The target is a toxin from an unclassified Aureimonas bacterium, possibly a single domain of a larger protein. The site is a helical surface, with the loop at the start of the chain running alongside, that mixes aromatic, aliphatic and charged side chains.

Target sequence: MDGYRLTDIADKRLADIYAYSLLRFGKAPARTYFLGLHEAFNRIVAHPELGRLVEGRSRTRRLVHRRHSIFYEVDTIGVLILDILGAGQDPELHDPQS

The binder is an antibody Fv that initially has no reliably predicted pose: VH: EVQLVQSGPELKKPGASVKVSCKASGYTYTLPLMNWVRQAPGQGLEWMGWILRIGLDTTYADDFKGRFVFSLDTSVSTAYLQISSLKAEDTAVYYCERSSPIGNWGQGTLVTVSS VL: DIQVTQSPSSLSASVGDRVTITCITSTDIGNKLNWYQQKPGKVPKLLISGATSLLPGVPSRFSGSGSGTDFTLTISSLQPEDVATYYCLQKYGQLSTFGQGTKVEIK

Folding the sequences together gives this model.
Amino acid sequence: MDGYRLTDIADKRLADIYAYSLLRFGKAPARTYFLGLHEAFNRIVAHPELGRLVEGRSRTRRLVHRRHSIFYEVDTIGVLILDILGAGQDPELHDPQS
Amino acid sequence: EVQLVQSGPELKKPGASVKVSCKASGYTYTLPLMNWVRQAPGQGLEWMGWILRIGLDTTYADDFKGRFVFSLDTSVSTAYLQISSLKAEDTAVYYCERSSPIGNWGQGTLVTVSS
Amino acid sequence: DIQVTQSPSSLSASVGDRVTITCITSTDIGNKLNWYQQKPGKVPKLLISGATSLLPGVPSRFSGSGSGTDFTLTISSLQPEDVATYYCLQKYGQLSTFGQGTKVEIK
Repeated sequence: MDGYRLTDIADKRLADIYAYSLLRFGKAPARTYFLGLHEAFNRIVAHPELGRLVEGRSRTRRLVHRRHSIFYEVDTIGVLILDILGAGQDPELHDPQS
Repeated sequence: EVQLVQSGPELKKPGASVKVSCKASGYTYTLPLMNWVRQAPGQGLEWMGWILRIGLDTTYADDFKGRFVFSLDTSVSTAYLQISSLKAEDTAVYYCERSSPIGNWGQGTLVTVSS
Repeated sequence: DIQVTQSPSSLSASVGDRVTITCITSTDIGNKLNWYQQKPGKVPKLLISGATSLLPGVPSRFSGSGSGTDFTLTISSLQPEDVATYYCLQKYGQLSTFGQGTKVEIK
């Protein structure tokens, strides 16, 4: 298993995260955070069990990366990134820095 | 299992243009970032810059601002390097590279510019 | 831009020798330095990321050390298959810079 795919929803979330980061913090921090999310996806590919199973879901796992939760599952092709939610969008998300 | 496959060698005259392609294959259909690296014959590696998939945002090293243009077609997971107004000193092998997590390099594309 | 000075430009050593290659950066880059190996006629291969982290499949005779501005690649016991040119790459910030390379040969 060498890779990951994003749903249309997750891809749109990435675009929104990058656009927000670019506007608020500038190009370098936006690039760093965007690439950091992709590094987290690669860690999931290497160790699909890293995320905790989501309550009420049998196949969905959640991995926290800084300010966002990455929701994913593993299928016959590889890792599928389902959604990426910020603290205000994920009621179960606790900010690790708070 | 992710492979970067580049287009074949090019022989061009000074003043022409060339477009090198770099297609990603394997499980990942997303090219979050693509680096481009040049190596002139008998010379070291030169980092040229990168393109982000998101926003098609680019960064170029100073020596590569102007005639060098990166682009990306996400529908076919292919990055492109276009070089305009080719000069003899542009003769080199051009590599695409995705450094995370394992460091994948394309096989290189030799571009030869001669009269 | 961050400048990278790699030394030596070339070296020749015997099988079994300890080999040391250095890269010095013009500013503190933390641990944002990679080491690459390019064997003759081949594409470059990542050996070490983050200054010290060996990639899977890289022989344990390779090691990386340093942080800040001074970085070292060490081959503890040079082998014939280690004949290559070695490059460091700083990856701090938006721009990256390769060192000029160190050609390693066997006597």

All structures and effects on binding described here are computed, not measured. Binder residues are prefixed H: (heavy chain) or L: (light chain), target residues have no prefix, and numbering is sequential along each chain.

## Trial 1

Mutating H:Thr30 to Leu, H:Asp57 to Glu and H:Pro101 to Thr, one in each heavy-chain CDR, decreases predicted affinity. Neither version docks convincingly, so contacts cannot explain the decline.

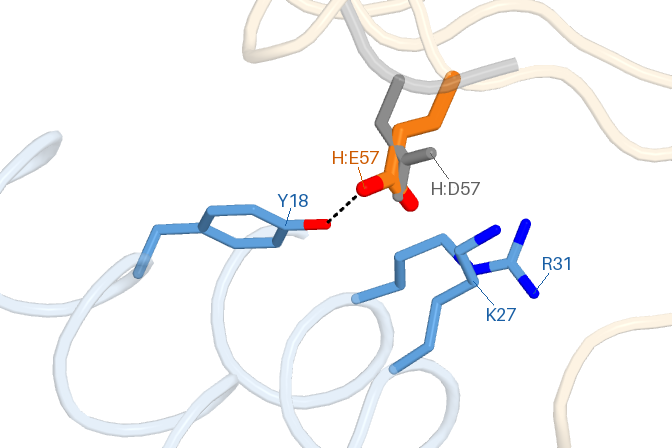
H:Asp57 to Glu with Tyr18, Lys27 and Arg31; close-ups show old side chains in gray, new ones in orange and target residues in blue. The close-ups each come from a single predicted structure, whose polar contacts are dashed; the text follows the consensus of the predictions, so the two can differ.

## Trial 2

With H:Arg53 to Leu in CDR-H2, and H:Ser100 to Tyr and H:Pro101 to Ile in CDR-H3, predicted affinity falls. The added hydrophobic surface leaves the pose unresolved.

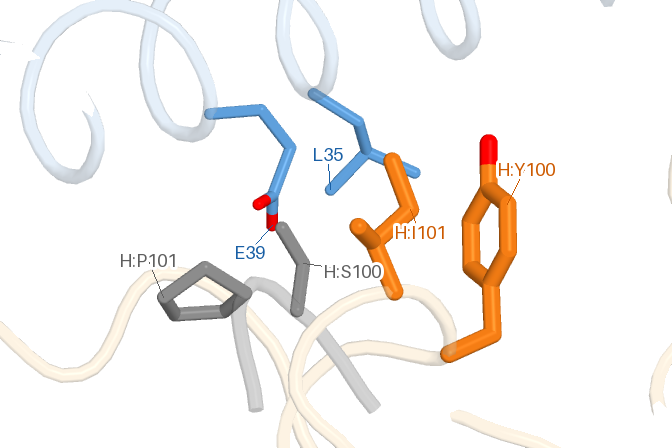
H:Ser100 to Tyr and H:Pro101 to Ile with Leu35 and Glu39, the old binder overlaid on the new pose.

## Trial 3

H:Thr58 to Gln in CDR-H2 accompanies L:Gln94 to Val in CDR-L3, and predicted affinity decreases. Without a dependable pose, the cause is unclear.

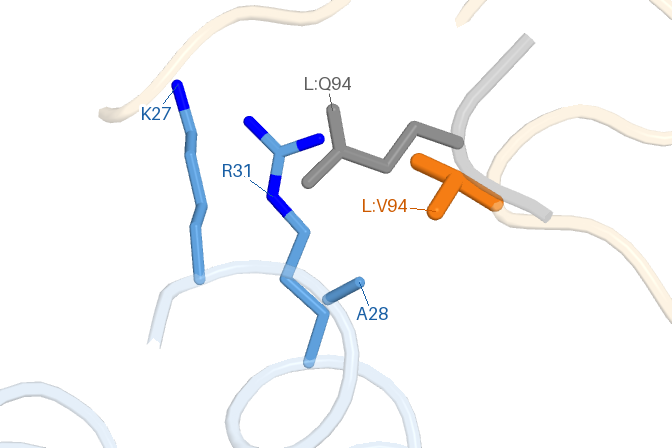
L:Gln94 to Val with Lys27, Ala28 and Arg31.

## Trial 4

L:Asn31 to Thr in CDR-L1 and L:Gln94 to Glu leave predicted affinity essentially unchanged. The docking remains too uncertain to assign the new negative charge a partner.

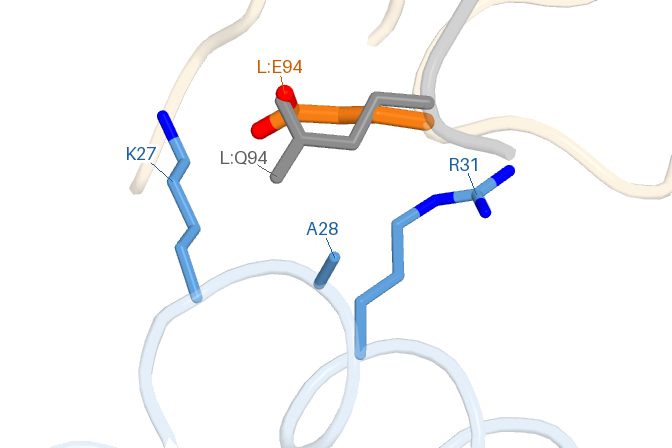
L:Gln94 to Glu with Lys27, Ala28 and Arg31.

## Trial 5

After H:Arg53 to Lys and L:Gly93 to Ala, predicted affinity holds about level. One mutation preserves a charge and the other adds a methyl group, but no clear pose emerges. The starting design remains the running best.

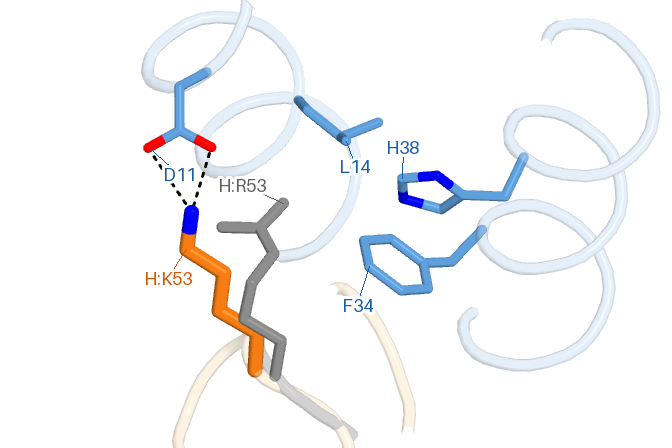
H:Arg53 to Lys with Asp11, Leu14, Phe34 and His38.

## Trial 6

With H:Pro32 to Phe in CDR-H1 and L:Gly93 to Thr in CDR-L3, predicted affinity rises sharply. The complex now has a defined pose, in which H:Phe32 nestles among Tyr4, Phe34, His38 and Phe41. A phenyl ring offers these aromatic residues a much broader nonpolar surface than proline can. L:Thr93 makes no lasting target contact, so the ring is the likelier cause, although the mutations are not tested separately. Both enter the running best.

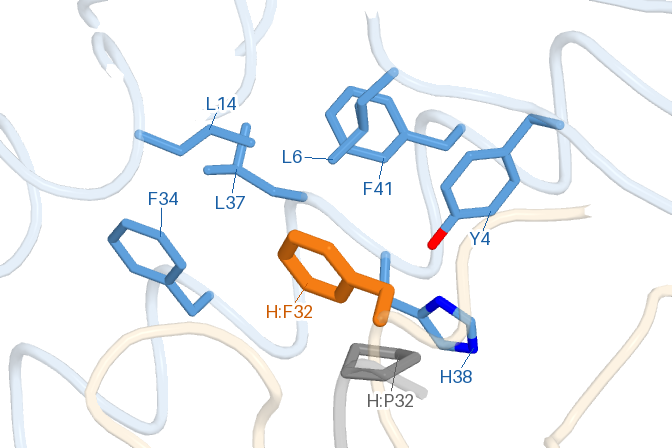
H:Pro32 to Phe with Tyr4, Leu6, Leu14, Phe34, His38 and Phe41.

## Trial 7

A single mutation in CDR-H3, H:Ile102 to Tyr, increases predicted affinity. Isoleucine rests against Asp2. Tyrosine keeps that contact, reaches Ala46 and hydrogen-bonds to Asp2 through its backbone. The longer side chain probably helps by spanning the target's opening loop and a neighboring helix, and it is carried forward.

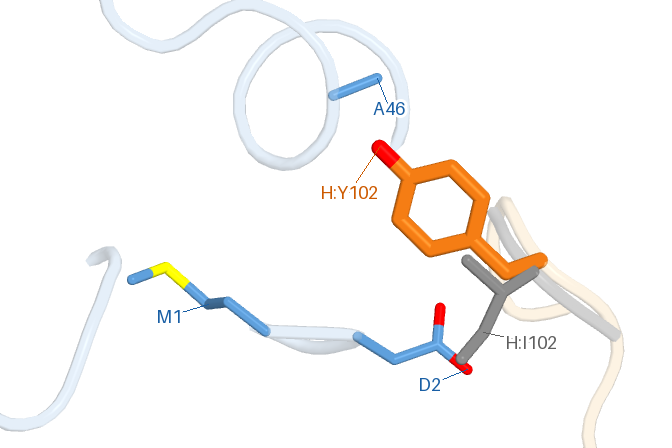
H:Ile102 to Tyr with Met1, Asp2 and Ala46.

## Trial 8

Combining H:Thr28 to Val, H:Phe32 to Asn and H:Gly103 to Asn makes predicted affinity fall steeply, and the pose becomes unreliable. In the running best, H:Thr28 only grazes Arg5 and Ile77, and H:Gly103 only grazes Asp2. Suspicion therefore rests on position 32, where a small polar amide is a poor substitute for a ring in an aromatic cluster.

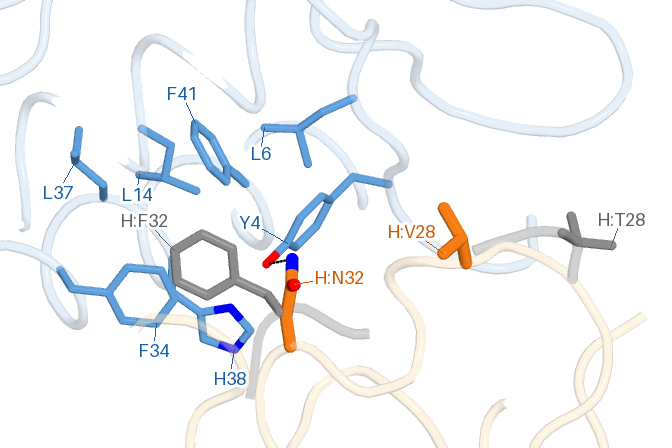
H:Phe32 to Asn and H:Thr28 to Val with Tyr4, Leu6, Phe34, His38 and Phe41.

## Trial 9

H:Ser100 to Asp, H:Tyr102 to Pro and L:Gln94 to Asp together bring a large decrease in predicted affinity. No credible pose survives. H:Ser100 and the backbone of H:Tyr102 normally hydrogen-bond to Asp2; aspartate could repel that residue, and proline has no backbone NH to offer it. The shorter side chain at L:94 may also weaken glutamine's contact with Ala28 and Arg31.

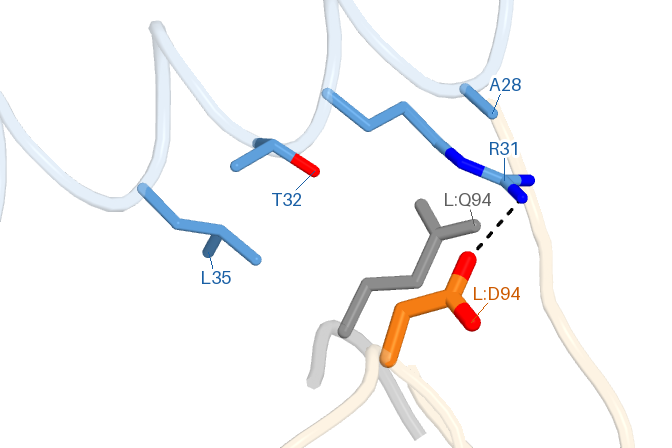
L:Gln94 to Asp with Ala28, Arg31, Thr32 and Leu35.

## Trial 10

When H:Tyr29 to Asn is joined by H:Thr58 to Val and L:Lys32 to Leu, predicted affinity falls heavily. The docking again becomes uncertain. H:Tyr29 lies along Asp2, Gly3 and Tyr4 and hydrogen-bonds to the Asp2 backbone, a stretch asparagine is probably too small to cover. H:Thr58 bonds to Arg31 through its backbone, which valine retains, and L:Lys32 merely brushes Glu39, so losing the ring seems the likeliest cause.

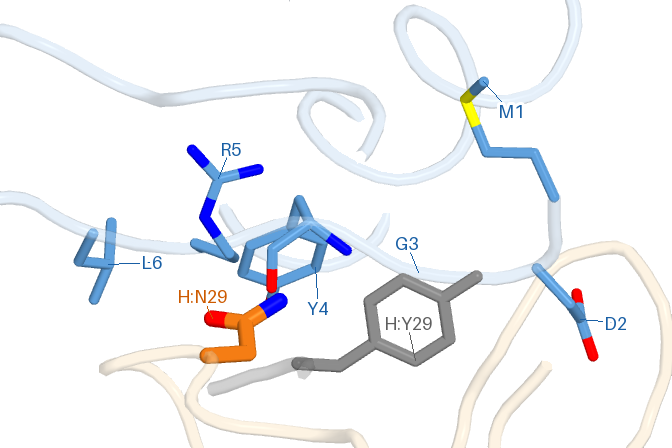
H:Tyr29 to Asn with Asp2, Gly3 and Tyr4, the variant overlaid on the earlier design's pose.

## Trial 11

Mutating H:Ile54 to Leu and H:Tyr102 to Asn decreases predicted affinity greatly. Leucine meets Leu14, Tyr18 and Phe34 just as isoleucine does, whereas H:Asn102 has no persistent hold on Asp2 or Ala46. Elsewhere, H:Phe32 leaves Phe41, H:Pro101 leaves Val45, and the backbone of H:Arg98 loses its hydrogen bond to His38. This pattern suggests that bulk at H:102 helps seat the surrounding loops.

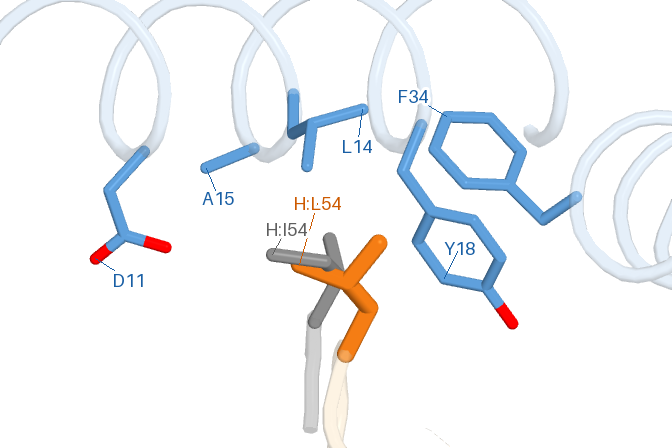
H:Ile54 to Leu with Leu14, Tyr18 and Phe34.

## Trial 12

Pairing H:Trp50 to Arg in CDR-H2 with L:Gln94 to Glu increases predicted affinity. Glutamate preserves glutamine's packing against Ala28 and Arg31 and adds a salt bridge to Arg31. H:Arg50 lies against Leu35, whereas tryptophan lies against Arg31. The gain comes despite H:Leu52 leaving Phe34 and H:Asp57 losing its salt bridge to Lys27.

The new charge pair is a plausible cause. The same glutamate brings no evident gain in trial 4, perhaps because a salt bridge needs an established pose, though its companion mutation also differs. Both mutations join the running best.

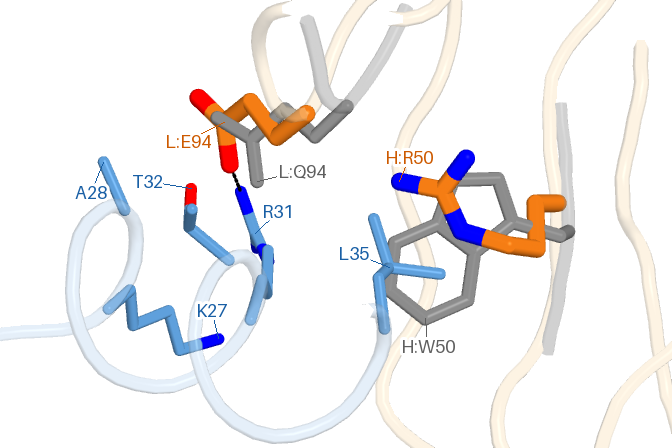
L:Gln94 to Glu and H:Trp50 to Arg with Lys27, Ala28, Arg31 and Leu35.

## Trial 13

With H:Leu33 to Tyr, H:Ser99 to Thr and H:Ser100 to Tyr, predicted affinity falls a long way. The model no longer settles on a pose. In the running best, H:Leu33 contacts His38, the H:Ser99 backbone hydrogen-bonds to His38 and Asn42, and H:Ser100 bonds to Asp2. Every replacement is larger, so crowding is a reasonable inference.

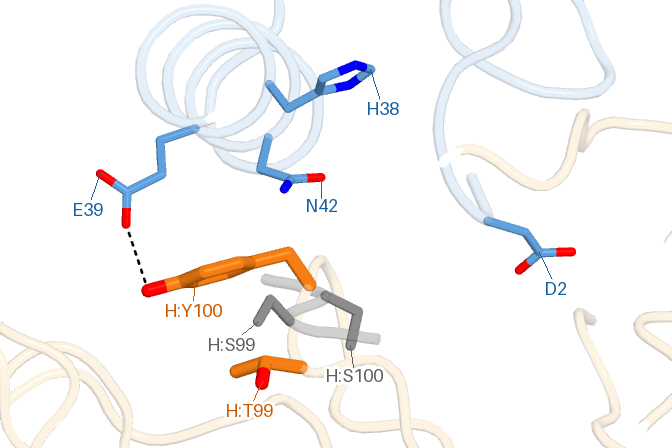
H:Ser100 to Tyr and H:Ser99 to Thr with Asp2, His38, Glu39 and Asn42.

## Trial 14

The mutations are H:Leu56 to Arg, H:Pro101 to Ala and L:Tyr92 to Asn, and predicted affinity rises. Neither H:56 nor L:92 engages the target consistently, before or after. Alanine keeps proline's contacts with Asn42 and Val45 and trades packing against Asp2 for a backbone hydrogen bond to it. Freeing the backbone NH may account for the gain, although threonine and isoleucine, which also have one, do not rescue the undocked design in trials 1 and 2.

Nearby, H:Ile54 shifts from Leu14 to Ala15, and H:Arg50 approaches the like-charged Arg31. Hydrogen bonds from H:Tyr29 to Asp2 and from H:Asp57 to Tyr18 disappear. All three mutations are carried forward.

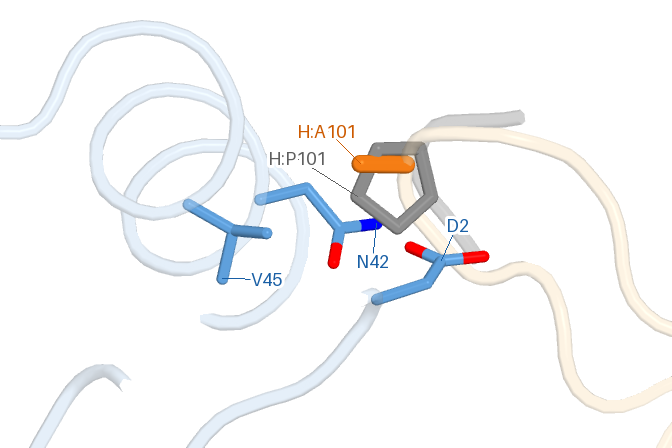
H:Pro101 to Ala with Asp2, Asn42 and Val45.

## Trial 15

H:Phe32 to Tyr, H:Arg98 to Lys and H:Tyr102 to Leu decrease predicted affinity. H:Tyr32 stays in the aromatic cluster and adds a hydrogen bond to the Phe34 backbone. However, H:Lys98 bonds to His38 through its backbone in place of arginine's bond to the Asp2 backbone. H:Leu102 still touches Asp2 but misses Ala46, and both it and H:Ala101 lack their former backbone bonds to Asp2. The weakened hold on Asp2 probably outweighs the added bond.

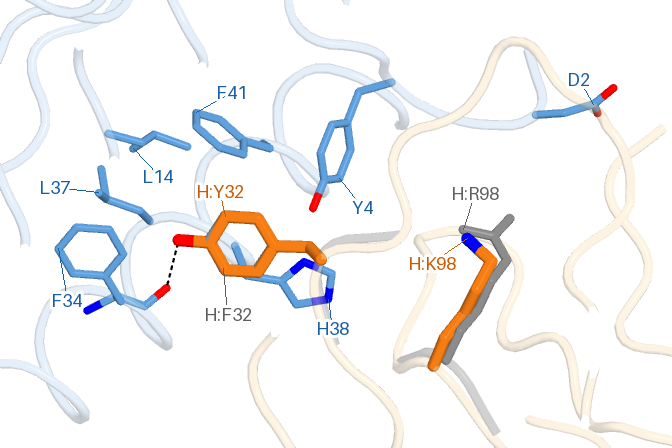
H:Phe32 to Tyr and H:Arg98 to Lys with Asp2, Tyr4, Phe34, His38 and Phe41.

## Trial 16

After H:Leu33 to Ser and H:Ser100 to Thr, predicted affinity falls markedly. Serine scarcely reaches His38, against which leucine packs. H:Thr100 keeps a hydroxyl but loses the hydrogen bond to Asp2, only skimming it and Asn42, perhaps because its methyl group disturbs the fit. H:Phe32 also loses Phe41, H:Leu52 loses Arg31, and H:Arg98 no longer bonds to the Asp2 backbone.

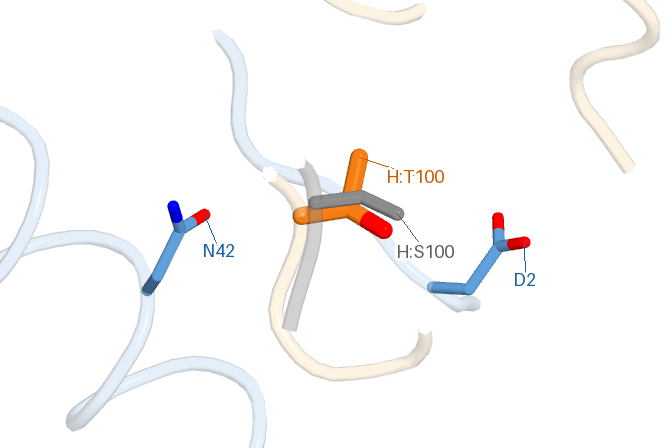
H:Ser100 to Thr with Asp2 and Asn42.

## What the target favors

The best design overall comes from trial 14, with a confidently modelled interface and far higher predicted affinity than the start. It carries H:Phe32, H:Arg50, H:Arg56, H:Ala101, H:Tyr102, L:Asn92, L:Thr93 and L:Glu94.

Final sequences: VH: EVQLVQSGPELKKPGASVKVSCKASGYTYTLFLMNWVRQAPGQGLEWMGRILRIGRDTTYADDFKGRFVFSLDTSVSTAYLQISSLKAEDTAVYYCERSSAYGNWGQGTLVTVSS VL: DIQVTQSPSSLSASVGDRVTITCITSTDIGNKLNWYQQKPGKVPKLLISGATSLLPGVPSRFSGSGSGTDFTLTISSLQPEDVATYYCLQKNTELSTFGQGTKVEIK

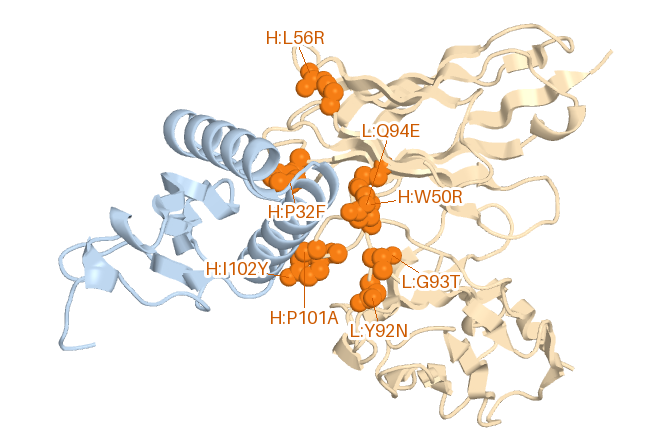
The whole final complex, with the target in pale blue, the binder in pale orange and side chains that differ from the start as orange spheres.

The predictions favor an aromatic ring at H:32 among Tyr4, Phe34, His38 and Phe41, with leucine at H:33 against His38 and an aliphatic side chain at H:54 beside Tyr18 and Phe34. Along the target's opening loop, they favor tyrosine at H:29 and hydrogen bonds to Asp2 from H:Arg98, H:Ser100 and the backbones of H:Ala101 and H:Tyr102, the last also reaching Ala46. Complementary charges complete the modelled interface: L:Glu94 and H:Asp57 pair with Arg31, and H:Arg53 with Asp11.

The predictions discourage small polar replacements at H:29, H:32, H:33 and H:102, larger or acidic side chains at H:100, and proline where the backbone bonds to Asp2. Only H:Tyr102 is tested alone, so the other preferences are inferred from grouped mutations and modelled contacts.